User: The target is the terminase small subunit from Nocardia. Everything here about structure and binding is computed; none of it has been measured.
Target sequence: MARKGKAAGKVTPETMAKQQRCLDLAVRGITYAEIAEHEGYSGESGARAAVHAALKRAASEAAETVRPLMIARAEKLWEHGFGVMLEGRDQQDIDMFVKGAGVADKALARLMRLHGLDEPPAVQVSVGTDLESLKRDFAKLLDAGEPIEAEVVEGGDPE
Starting binder sequence: MSSSSSLSRIADMISALLEFLKEFDKKFDAIIADDDDDDDDDREERRRAKRVINRIIDALEEAMDLLEAA

The two are predicted to dock like this:
């Protein structure tokens, strides 16, 4: 189950418990609208505020605990993604290789963000993209390459 | 906070992934340059994989530049 921090809050115990339930539901992927109906808020904003209050409380009292946990999870994700990538290579499974590489990349992006480093967004791995989408991506690739090459030639660098 | 040793570990992880992907990308270039239209499905899969791999390489190089600048 979800871990809970000991919060030294000034809010009532009933309010803190309600906020924690909202967070638990959100972690399970339940929408704010559904949380609001379930917990008796008049709208999504109340449920969202409750989830954010629970997160803020946990972060302010156990930030070092939360951050190291998330770092450890991201490191495990990297190890898993890298291993899946290598297994895909060994089995000549291009789909597995690309997915593994994408997972490893996303894990690294999370690690850099968790360490306070700004990293470019991780590449989204899309497998099963139809042929028309691939052709469109290819055409964009051809388009993007031309201006850069022309700019370099315009720079007049000697041959 | 041991940010220096953490940055070094992240850099090692990025370098490992980069070296592996670049080596694989070169092998894919040789296969594609063979101009062998074996199976249309296999050819399309290889081209898609190459594009995704190149995008990941670019992102990792930018990440490495960020780490070295820090």
């Amino acid at each position: 189950m979800a871990r809970k921090g000991k919060a030294a809050g000034k809010v009532t115990p009933e309010t803190m418990a309600k906020q924690q339930r909202c967070l638990d539901l959100a972690v399970r992927g339940i929408t704010y609208a559904e949380i609001a109906e379930h917990e008796g808020y008049s709208g999504e904003s109340g449920a969202r505020a409750a989830v954010h209050a629970a997160l803020k409380r946990a972060a302010s009292e156990a930030a070092e605990t939360v951050r190291p946990l998330m770092i450890a999870r991201a490191e495990k994700l990297w190890e898993h993604g890298f291993g899946v990538m290598l297994e895909g290579r060994d089995q000549q499974d291009i789909d597995m290789f690309v997915k593994g590489a994408g997972v490893a990349d996303k894990a690294l992006a999370r690690l850099m963000r968790l360490h306070g480093l700004d990293e470019p967004p991780a590449v989204q791995v899309s497998v099963g993209t139809d042929l028309e989408s691939l052709k469109r991506d290819f055409a964009k690739l051809l388009d993007a390459g031309e201006p850069i090459e022309a700019e370099v030639v315009e720079g007049g660098d000697p041959e | 906070m041991s940010s220096s040793s953490s940055l070094s570990r992240i850099a090692d992880m990025i370098s490992a992934l980069l070296e592996f992907l670049k080596e694989f990308d070169k092998k894919f270039d040789a296969i594609i340059a063979d101009d062998d239209d074996d199976d249309d499905d296999d050819r399309e899969e290889r081209r898609r994989a190459k594009r995704v791999i190149n995008r990941i390489i670019d992102a990792l190089e930018e990440a490495m530049d960020l780490l070295e600048a820090a």
The first candidate changes methionine 13 to tyrosine and phenylalanine 20 to tryptophan. What do the old residues do?

Model: Both sit on the binder's first helix. Met13 lies against the target's Trp78, Leu108 and Leu111, and Phe20 against its Met85, Leu86, Arg89 and Phe97. The candidate ranks worse in the predictions, so the starting design remains the working design. The model can't place the new side chains reliably, so their contacts are unknown. Larger rings may crowd this surface, but the two substitutions can't be told apart.

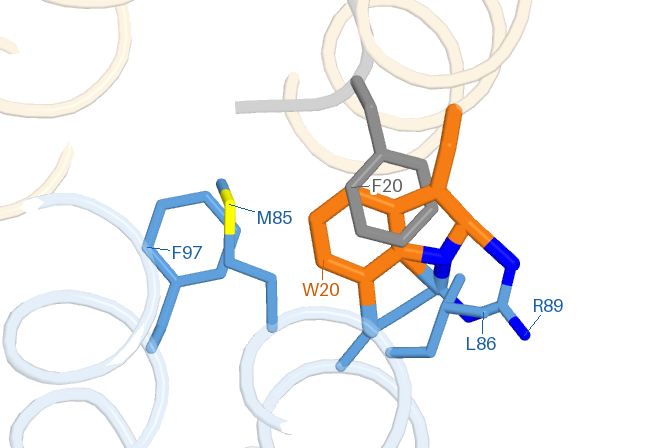
Phenylalanine 20 to tryptophan, with the old side chain in gray, the new one in orange and the target's Met85, Leu86, Arg89 and Phe97 in blue. Here and below, any dashes link polar atoms that lie close in one sampled model; the text follows the consensus of the predictions, so the two can differ.

User: Next, phenylalanine 20 to leucine, together with arginine 46 to histidine on the second helix.

Model: Phe20 has the contacts just described, while Arg46 only grazes the target's Ile94. This candidate is expected to be a stronger binder and becomes the working design. Leu20 keeps all of Phe20's contacts and adds the target's Phe82; His46 now rests on Ile94. Nearby, the binder's Glu23 forms a salt bridge with the target's Arg89. A smaller, flexible side chain probably suits this greasy patch, though His46 may share the credit.

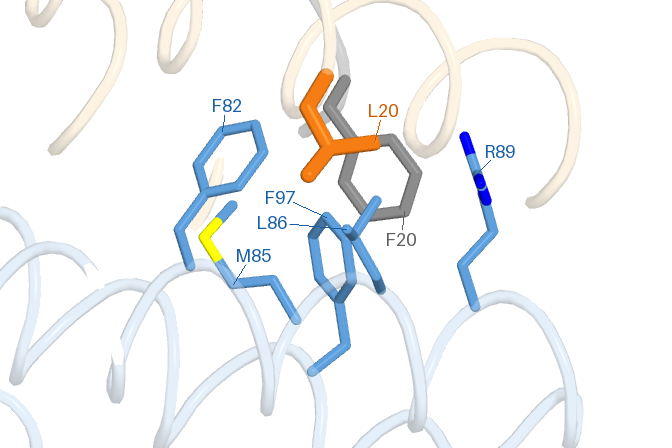
Phenylalanine 20 to leucine, beside the target's Phe82, Met85, Leu86, Arg89 and Phe97.

User: What about isoleucine 32 to leucine?

Model: Ile32 is near the end of the first helix and has no lasting contact with the target. The prediction hardly moves, and the working design stays as it is. Leu32 doesn't reach the target either, which probably explains why swapping one greasy side chain for another matters so little here.

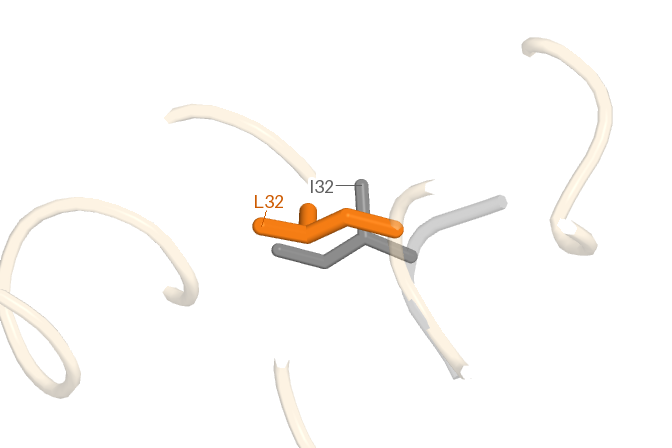
Isoleucine 32 to leucine, with the old binder laid onto the new pose and no target residue close enough to be drawn.

User: The next candidate has four substitutions: isoleucine 31 to valine, arginine 48 to tyrosine, isoleucine 53 to leucine and glutamate 61 to serine.

Model: Of the four, only Ile53, on the second helix, has steady contacts beforehand, with the target's Phe97 and Val98. The modelled interface deteriorates, and the candidate is dropped. Its pose is too uncertain to say what the new residues touch, so neither the cause nor the responsible substitution can be identified.

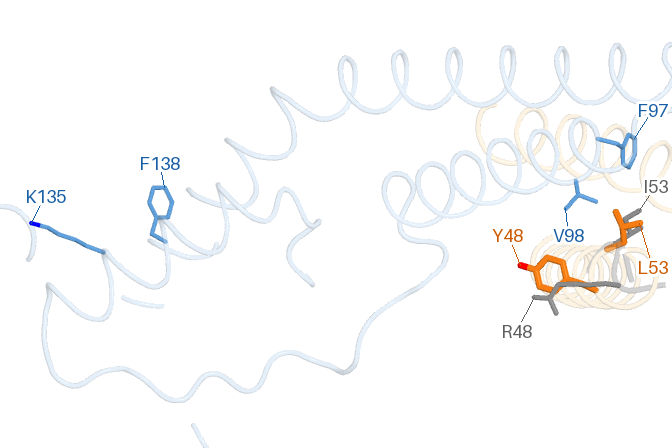
Arginine 48 to tyrosine and isoleucine 53 to leucine, near the target's Phe97, Val98, Lys135 and Phe138.

User: Isoleucine 53 to leucine appears again, now with arginine 9 to asparagine, arginine 55 to glutamate and glutamate 62 to aspartate.

Model: Arg9, on the first helix, forms a salt bridge with the target's Glu75. On the second helix, Ile53 meets Phe97 and Val98, Arg55 lies on Val123 and Glu62 on Pro120. A weaker binder is expected, and the working design is kept. Again the pose is unreliable. Asparagine has no charge to offer Glu75, which is a likely cost, but the other three changes may contribute.

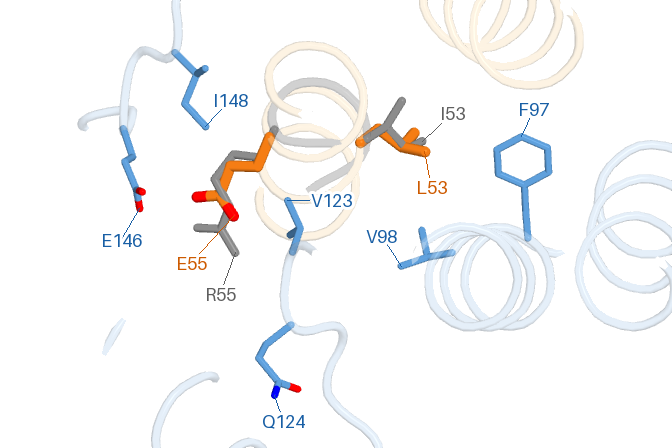
Isoleucine 53 to leucine and arginine 55 to glutamate, laid onto the earlier design's pose, with the target's Phe97, Val98, Val123, Gln124, Glu146 and Ile148.

User: Now a single substitution: leucine 17 to threonine.

Model: Leu17 is in the middle of the first helix, against the target's Trp78, Phe82, Met85 and Ala104. The candidate ranks far better, a large predicted gain, and becomes the working design. Thr17 hydrogen-bonds to Trp78 while still touching Met85 and Leu108. The likely advantage is a side chain that is small enough to fit and polar enough to form that bond. As nothing else changes, the gain belongs to this position.

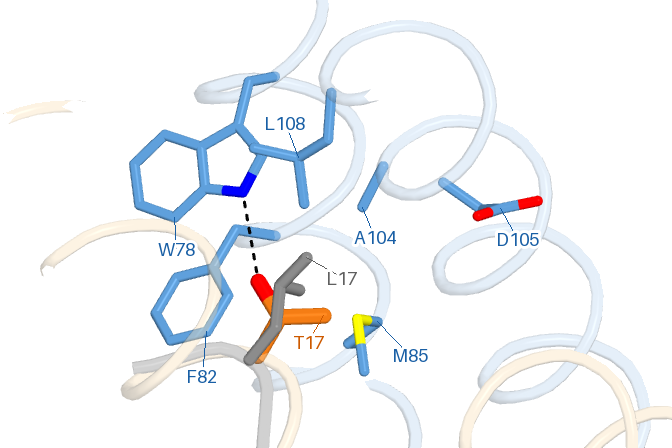
Leucine 17 to threonine, among the target's Trp78, Phe82, Met85, Ala104, Asp105 and Leu108.

User: Serine 3 to arginine, near the start of the chain?

Model: Ser3 has no steady contact with the target. The candidate ranks level with the working design, which therefore stands. Arg3's side chain does hydrogen-bond to the backbone of the target's His115, yet the prediction gives this no visible value. A long, charged side chain at the edge may gain little from a bond exposed to water.

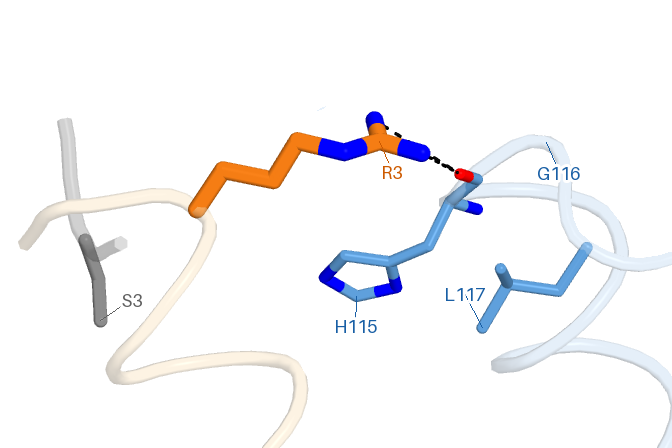
Serine 3 to arginine, near the target's His115, Gly116 and Leu117.

User: Arginine 9 to tyrosine, combined with leucine 20 to phenylalanine.

Model: Arg9 holds its salt bridge with the target's Glu75, and Leu20 lies across Phe82, Met85, Leu86, Arg89 and Phe97. Together the substitutions make the modelled interface worse, and neither is carried forward. Tyr9 hydrogen-bonds to Glu75 and touches His115, but Phe20 loses Met85 and Phe97. Trading a full charge for a neutral ring opposite Glu75 is one plausible cost; the poorer packing at position 20 is another.

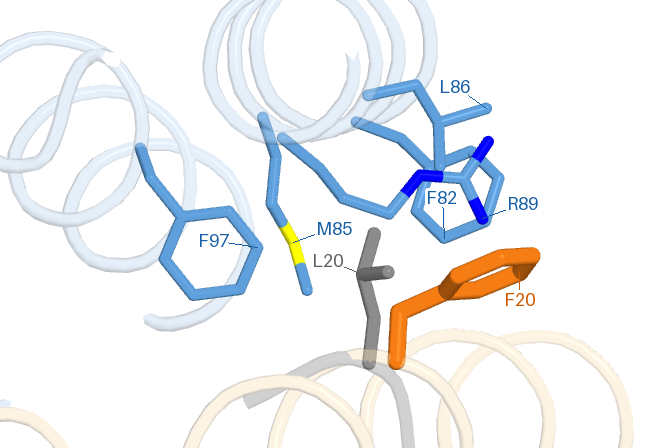
Leucine 20 to phenylalanine, with the target's Phe82, Met85, Leu86, Arg89 and Phe97.

User: Leucine 67 to tyrosine, near the end of the second helix?

Model: Leu67 rests on the target's Leu117. Predicted binding is about the same, so the working design doesn't change. Tyr67 turns to Met112 instead, while the binder's Leu7 and Leu66 each lose a contact. Both side chains can offer a nonpolar surface here, so one contact may simply stand in for another.

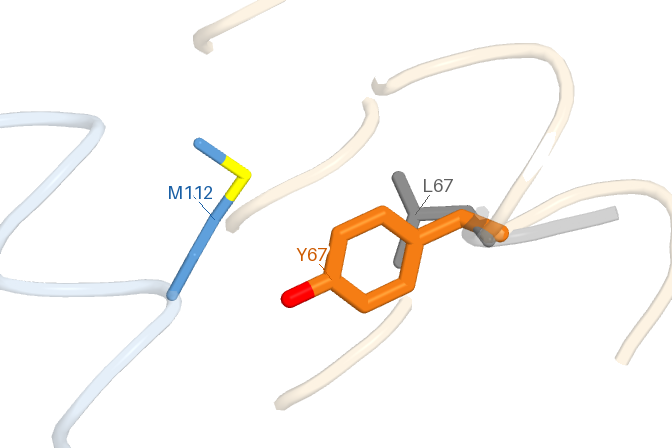
Leucine 67 to tyrosine, with the old binder laid onto the new pose and the target's Met112 shown.

User: Four together: isoleucine 10 to methionine, phenylalanine 24 to leucine, histidine 46 to asparagine and leucine 60 to methionine.

Model: Beforehand, Ile10 touches the target's His115, Phe24 lies on Arg89, Ile94 and Phe97, His46 grazes Ile94, and Leu60 meets Leu108. The candidate is expected to be a much weaker binder and is set aside. Yet Met10 gains Leu111 and Met112, and Met60 gains Asp105. Leu24 loses Arg89, Asn46 has no steady contact, and the whole binder shifts. Losing the broad aromatic ring at position 24 may hurt, but the contacts don't settle which change matters.

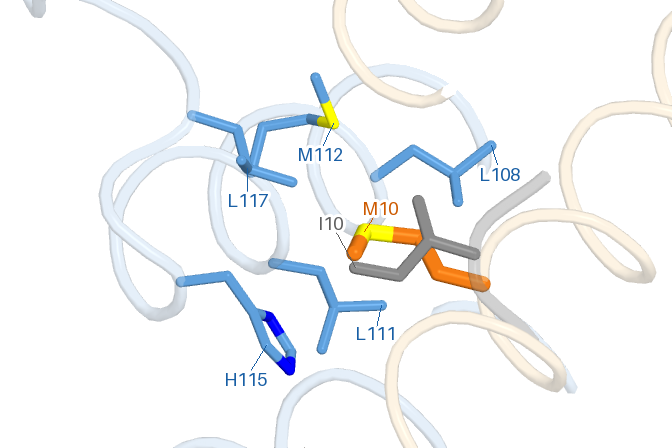
Isoleucine 10 to methionine, near the target's Leu108, Leu111, Met112, His115 and Leu117.

User: Threonine 17 back to leucine, with leucine 21 to phenylalanine.

Model: Thr17 has its hydrogen bond to Trp78, and Leu21 packs against the target's Met85 and Phe97. This pair ranks far worse, and the working design keeps both original residues. Leu17 regains Phe82 but loses the bond to Trp78; Phe21 loses Phe97, and the binder moves. The lost hydrogen bond fits the earlier result at position 17, although the bulkier Phe21 may also be to blame.

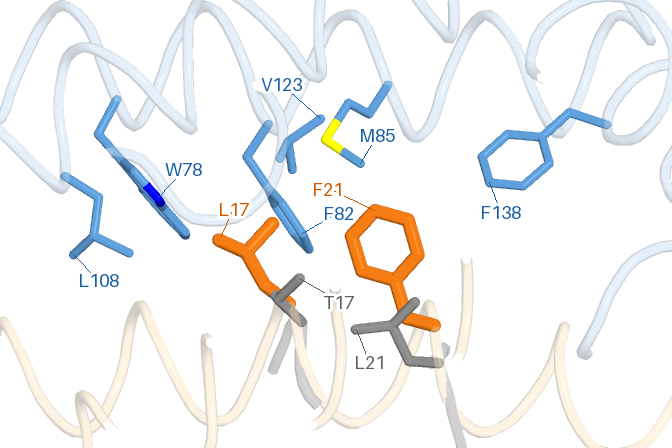
Threonine 17 to leucine and leucine 21 to phenylalanine, with the old binder laid onto the new pose and the target's Trp78, Phe82, Met85, Leu108, Val123 and Phe138.

User: Alanine 49 to tryptophan, on its own?

Model: Ala49, on the second helix, only just reaches the target's Ile94 and Val98. The modelled interface deteriorates, so alanine stays. Trp49 packs firmly against both residues, showing that added contact doesn't guarantee a better prediction. The large ring may be too bulky for a place that held a very small side chain.

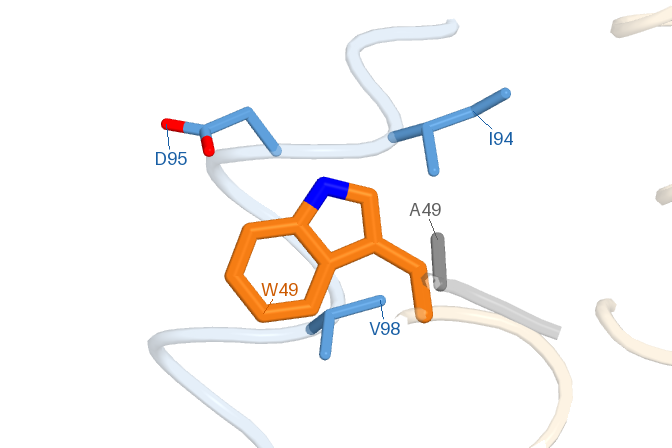
Alanine 49 to tryptophan, beside the target's Ile94, Asp95 and Val98.

User: Leucine 20 to isoleucine, with glutamate 23 to valine.

Model: Leu20 spans Phe82, Met85, Leu86, Arg89 and Phe97 on the target, and Glu23 forms a salt bridge with Arg89. The candidate ranks worse and isn't adopted. Ile20 keeps most of its contacts but loses Arg89, and Val23 has no steady contact. Removing the negative charge opposite Arg89 is a likely cause, though the change at position 20 isn't ruled out.

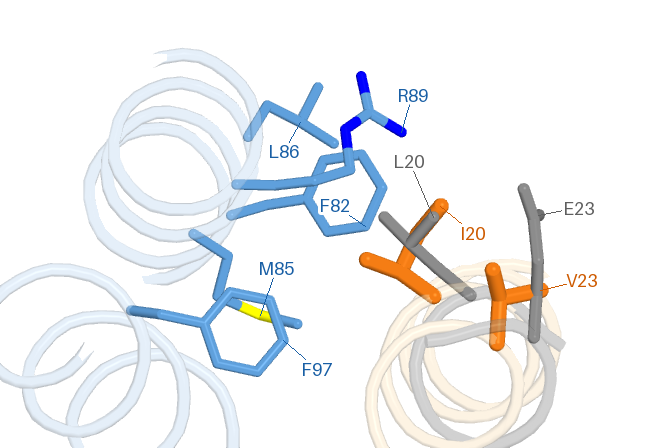
Leucine 20 to isoleucine and glutamate 23 to valine, with the old binder laid onto the new pose and the target's Phe82, Met85, Leu86, Arg89 and Phe97.

User: Arginine 9 to tyrosine again, this time with isoleucine 56 to valine.

Model: Arg9 still pairs with Glu75, and Ile56, on the second helix, touches the target's Ala101 and Asp105. Weaker binding is predicted, and the working design holds. Tyr9 again hydrogen-bonds to Glu75 and touches His115, while the shorter Val56 loses Ala101. Both the missing charge and the smaller side chain are reasonable suspects.

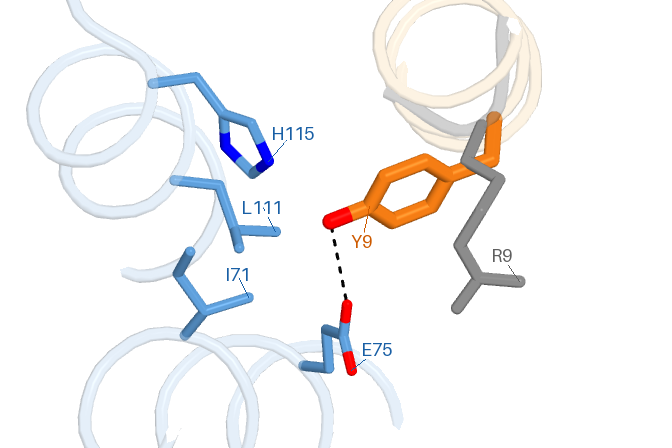
Arginine 9 to tyrosine, near the target's Ile71, Glu75, Leu111 and His115.

User: Next, leucine 20 and leucine 21 both to methionine, alanine 59 to glycine, and leucine 67 to glutamine.

Model: Leu20 and Leu21 cover the greasy patch around Met85 and Phe97, Ala59 grazes Asp105, and Leu67 rests on Leu117. Overall the prediction is about even, so none of the four is carried forward. Met20 loses only Arg89 and Met21 adds Ala101, while Gly59 and Gln67 have no steady contact. Methionine is also long, flexible and nonpolar, which may be why the patch tolerates it, but gains and losses could be cancelling out.

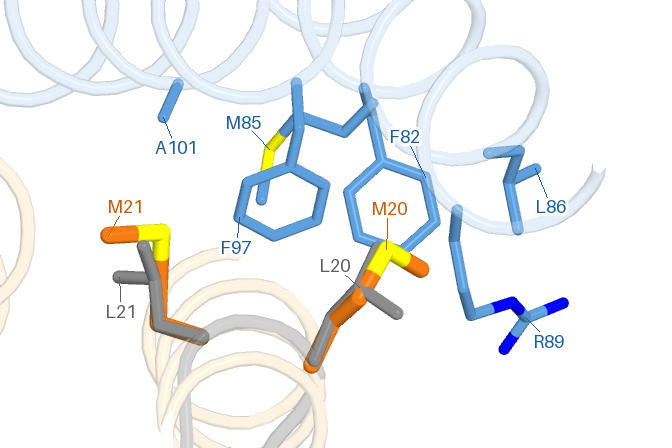
Leucines 20 and 21 to methionine, with the target's Phe82, Met85, Leu86, Arg89, Phe97 and Ala101.

User: Methionine 13 to phenylalanine, leucine 21 to arginine, phenylalanine 24 to glutamate and alanine 70 to threonine?

Model: Met13 touches the target's Glu75, Trp78, Leu108 and Leu111. Leu21 meets Met85 and Phe97, Phe24 meets Arg89, Ile94 and Phe97, and Ala70 touches nothing steadily. The candidate ranks far worse and is rejected. Its pose is unreliable, so no new contacts can be described. Putting charged residues at positions 21 and 24, where greasy ones faced Phe97, is a probable cost, but the combination hides each share.

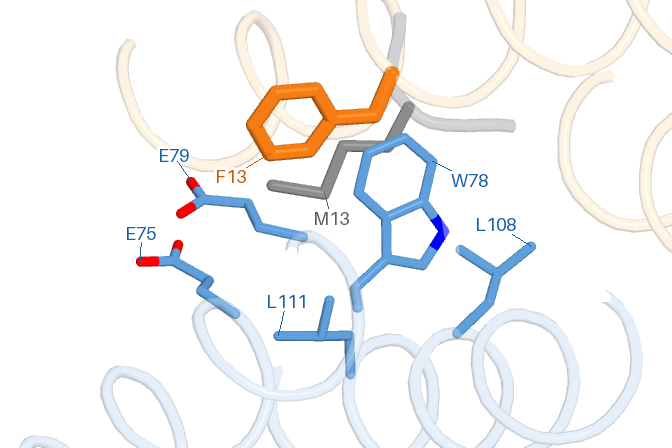
Methionine 13 to phenylalanine, near the target's Glu75, Trp78, Glu79, Leu108 and Leu111.

User: Serine 6 to asparagine, with leucine 21 to tryptophan.

Model: Ser6 barely reaches the target's His115, and Leu21 packs on Met85 and Phe97. A much weaker binder is expected, so the working design is unchanged. Asn6 sits more firmly on His115, but Trp21 gives up Met85 for Ala101 and Leu134, and the binder shifts towards a later stretch of the target. Tryptophan's size may force that move, though Asn6 changes at the same time.

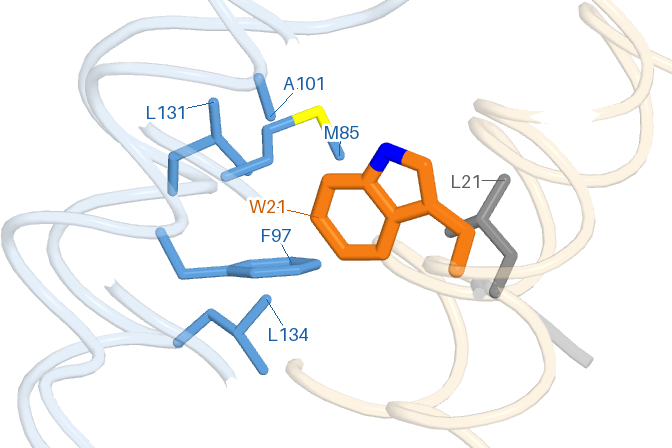
Leucine 21 to tryptophan, with the old binder laid onto the new pose and the target's Met85, Phe97, Ala101, Leu131 and Leu134.

User: And serine 3 to arginine, isoleucine 10 to leucine, lysine 27 to methionine and valine 52 to threonine?

Model: Ser3 and Lys27 have no steady contact, Ile10 touches His115, and Val52, on the second helix, touches the target's Val98. The modelled interface improves, and all four substitutions enter the working design. Leu10 adds Leu111 and Met112, Met27 reaches Arg89 and Gln92, Thr52 keeps Val98, and Arg3 still has no steady contact. Replacing a positive lysine near the target's Arg89 with a neutral side chain may help, but the four can't be separated.

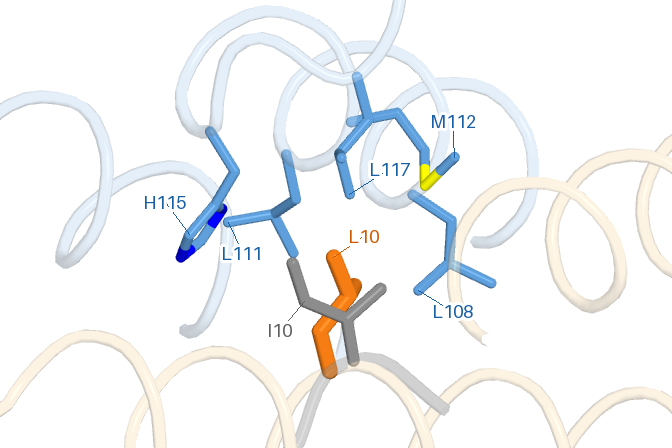
Isoleucine 10 to leucine, near the target's Leu108, Leu111, Met112, His115 and Leu117.

User: Which design is best overall, and what does this target want from a binder?

Model: The last candidate is the overall best and ranks far better than the starting design in the predictions.
Final binder sequence: MSRSSSLSRLADMISATLELLKEFDKMFDAIIADDDDDDDDDREEHRRAKRTINRIIDALEEAMDLLEAA

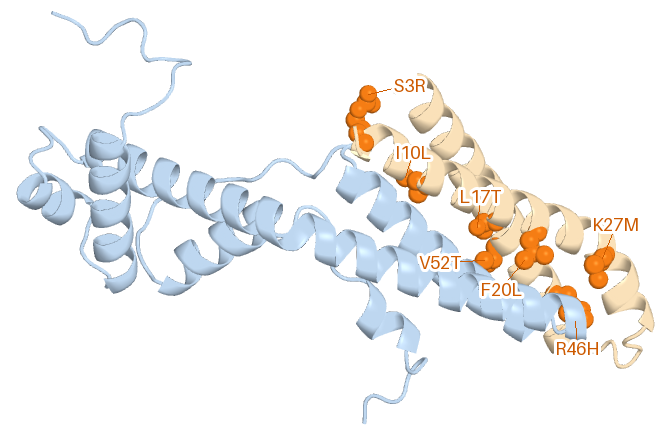
The whole final complex, with the target in pale blue, the binder in pale orange and the side chains that differ from the start as orange spheres.

The predictions favor a first helix that carries most of the interface, with a greasy face and a few well-placed polar groups. The clearest lesson is at position 17: a small side chain that can hydrogen-bond to the target's Trp78 beats leucine, and going back to leucine coincides with a large loss.

Positions 20 and 21 face Met85 and Phe97 and seem to want flexible, nonpolar side chains. Leucine serves at both, and methionine appears at both without an overall loss. Aromatic residues at either position, or arginine at 21, occur only in candidates that rank below the working design, always alongside other changes. Position 24 looks best left as phenylalanine, and position 13 as methionine, with the same caution.

Charge should match charge. Arginine 9 faces the target's Glu75 and glutamate 23 faces its Arg89; every candidate that removes either one ranks worse, though never through that change alone.

On the second helix, modest nonpolar residues such as Ile53, Ile56 and Leu60 cover Phe97, Val98, Ala101, Asp105 and Leu108. Position 49 should stay small, since tryptophan alone lowers the ranking there. Positions 3, 32 and 67 are more forgiving: single substitutions there change little.

Finally, new contacts are a poor guide by themselves. Leucine and methionine at position 10 reach the same target residues, yet one belongs to a better candidate and the other to a far worse one. What the predictions favor is a good fit that keeps the rest of the interface in place.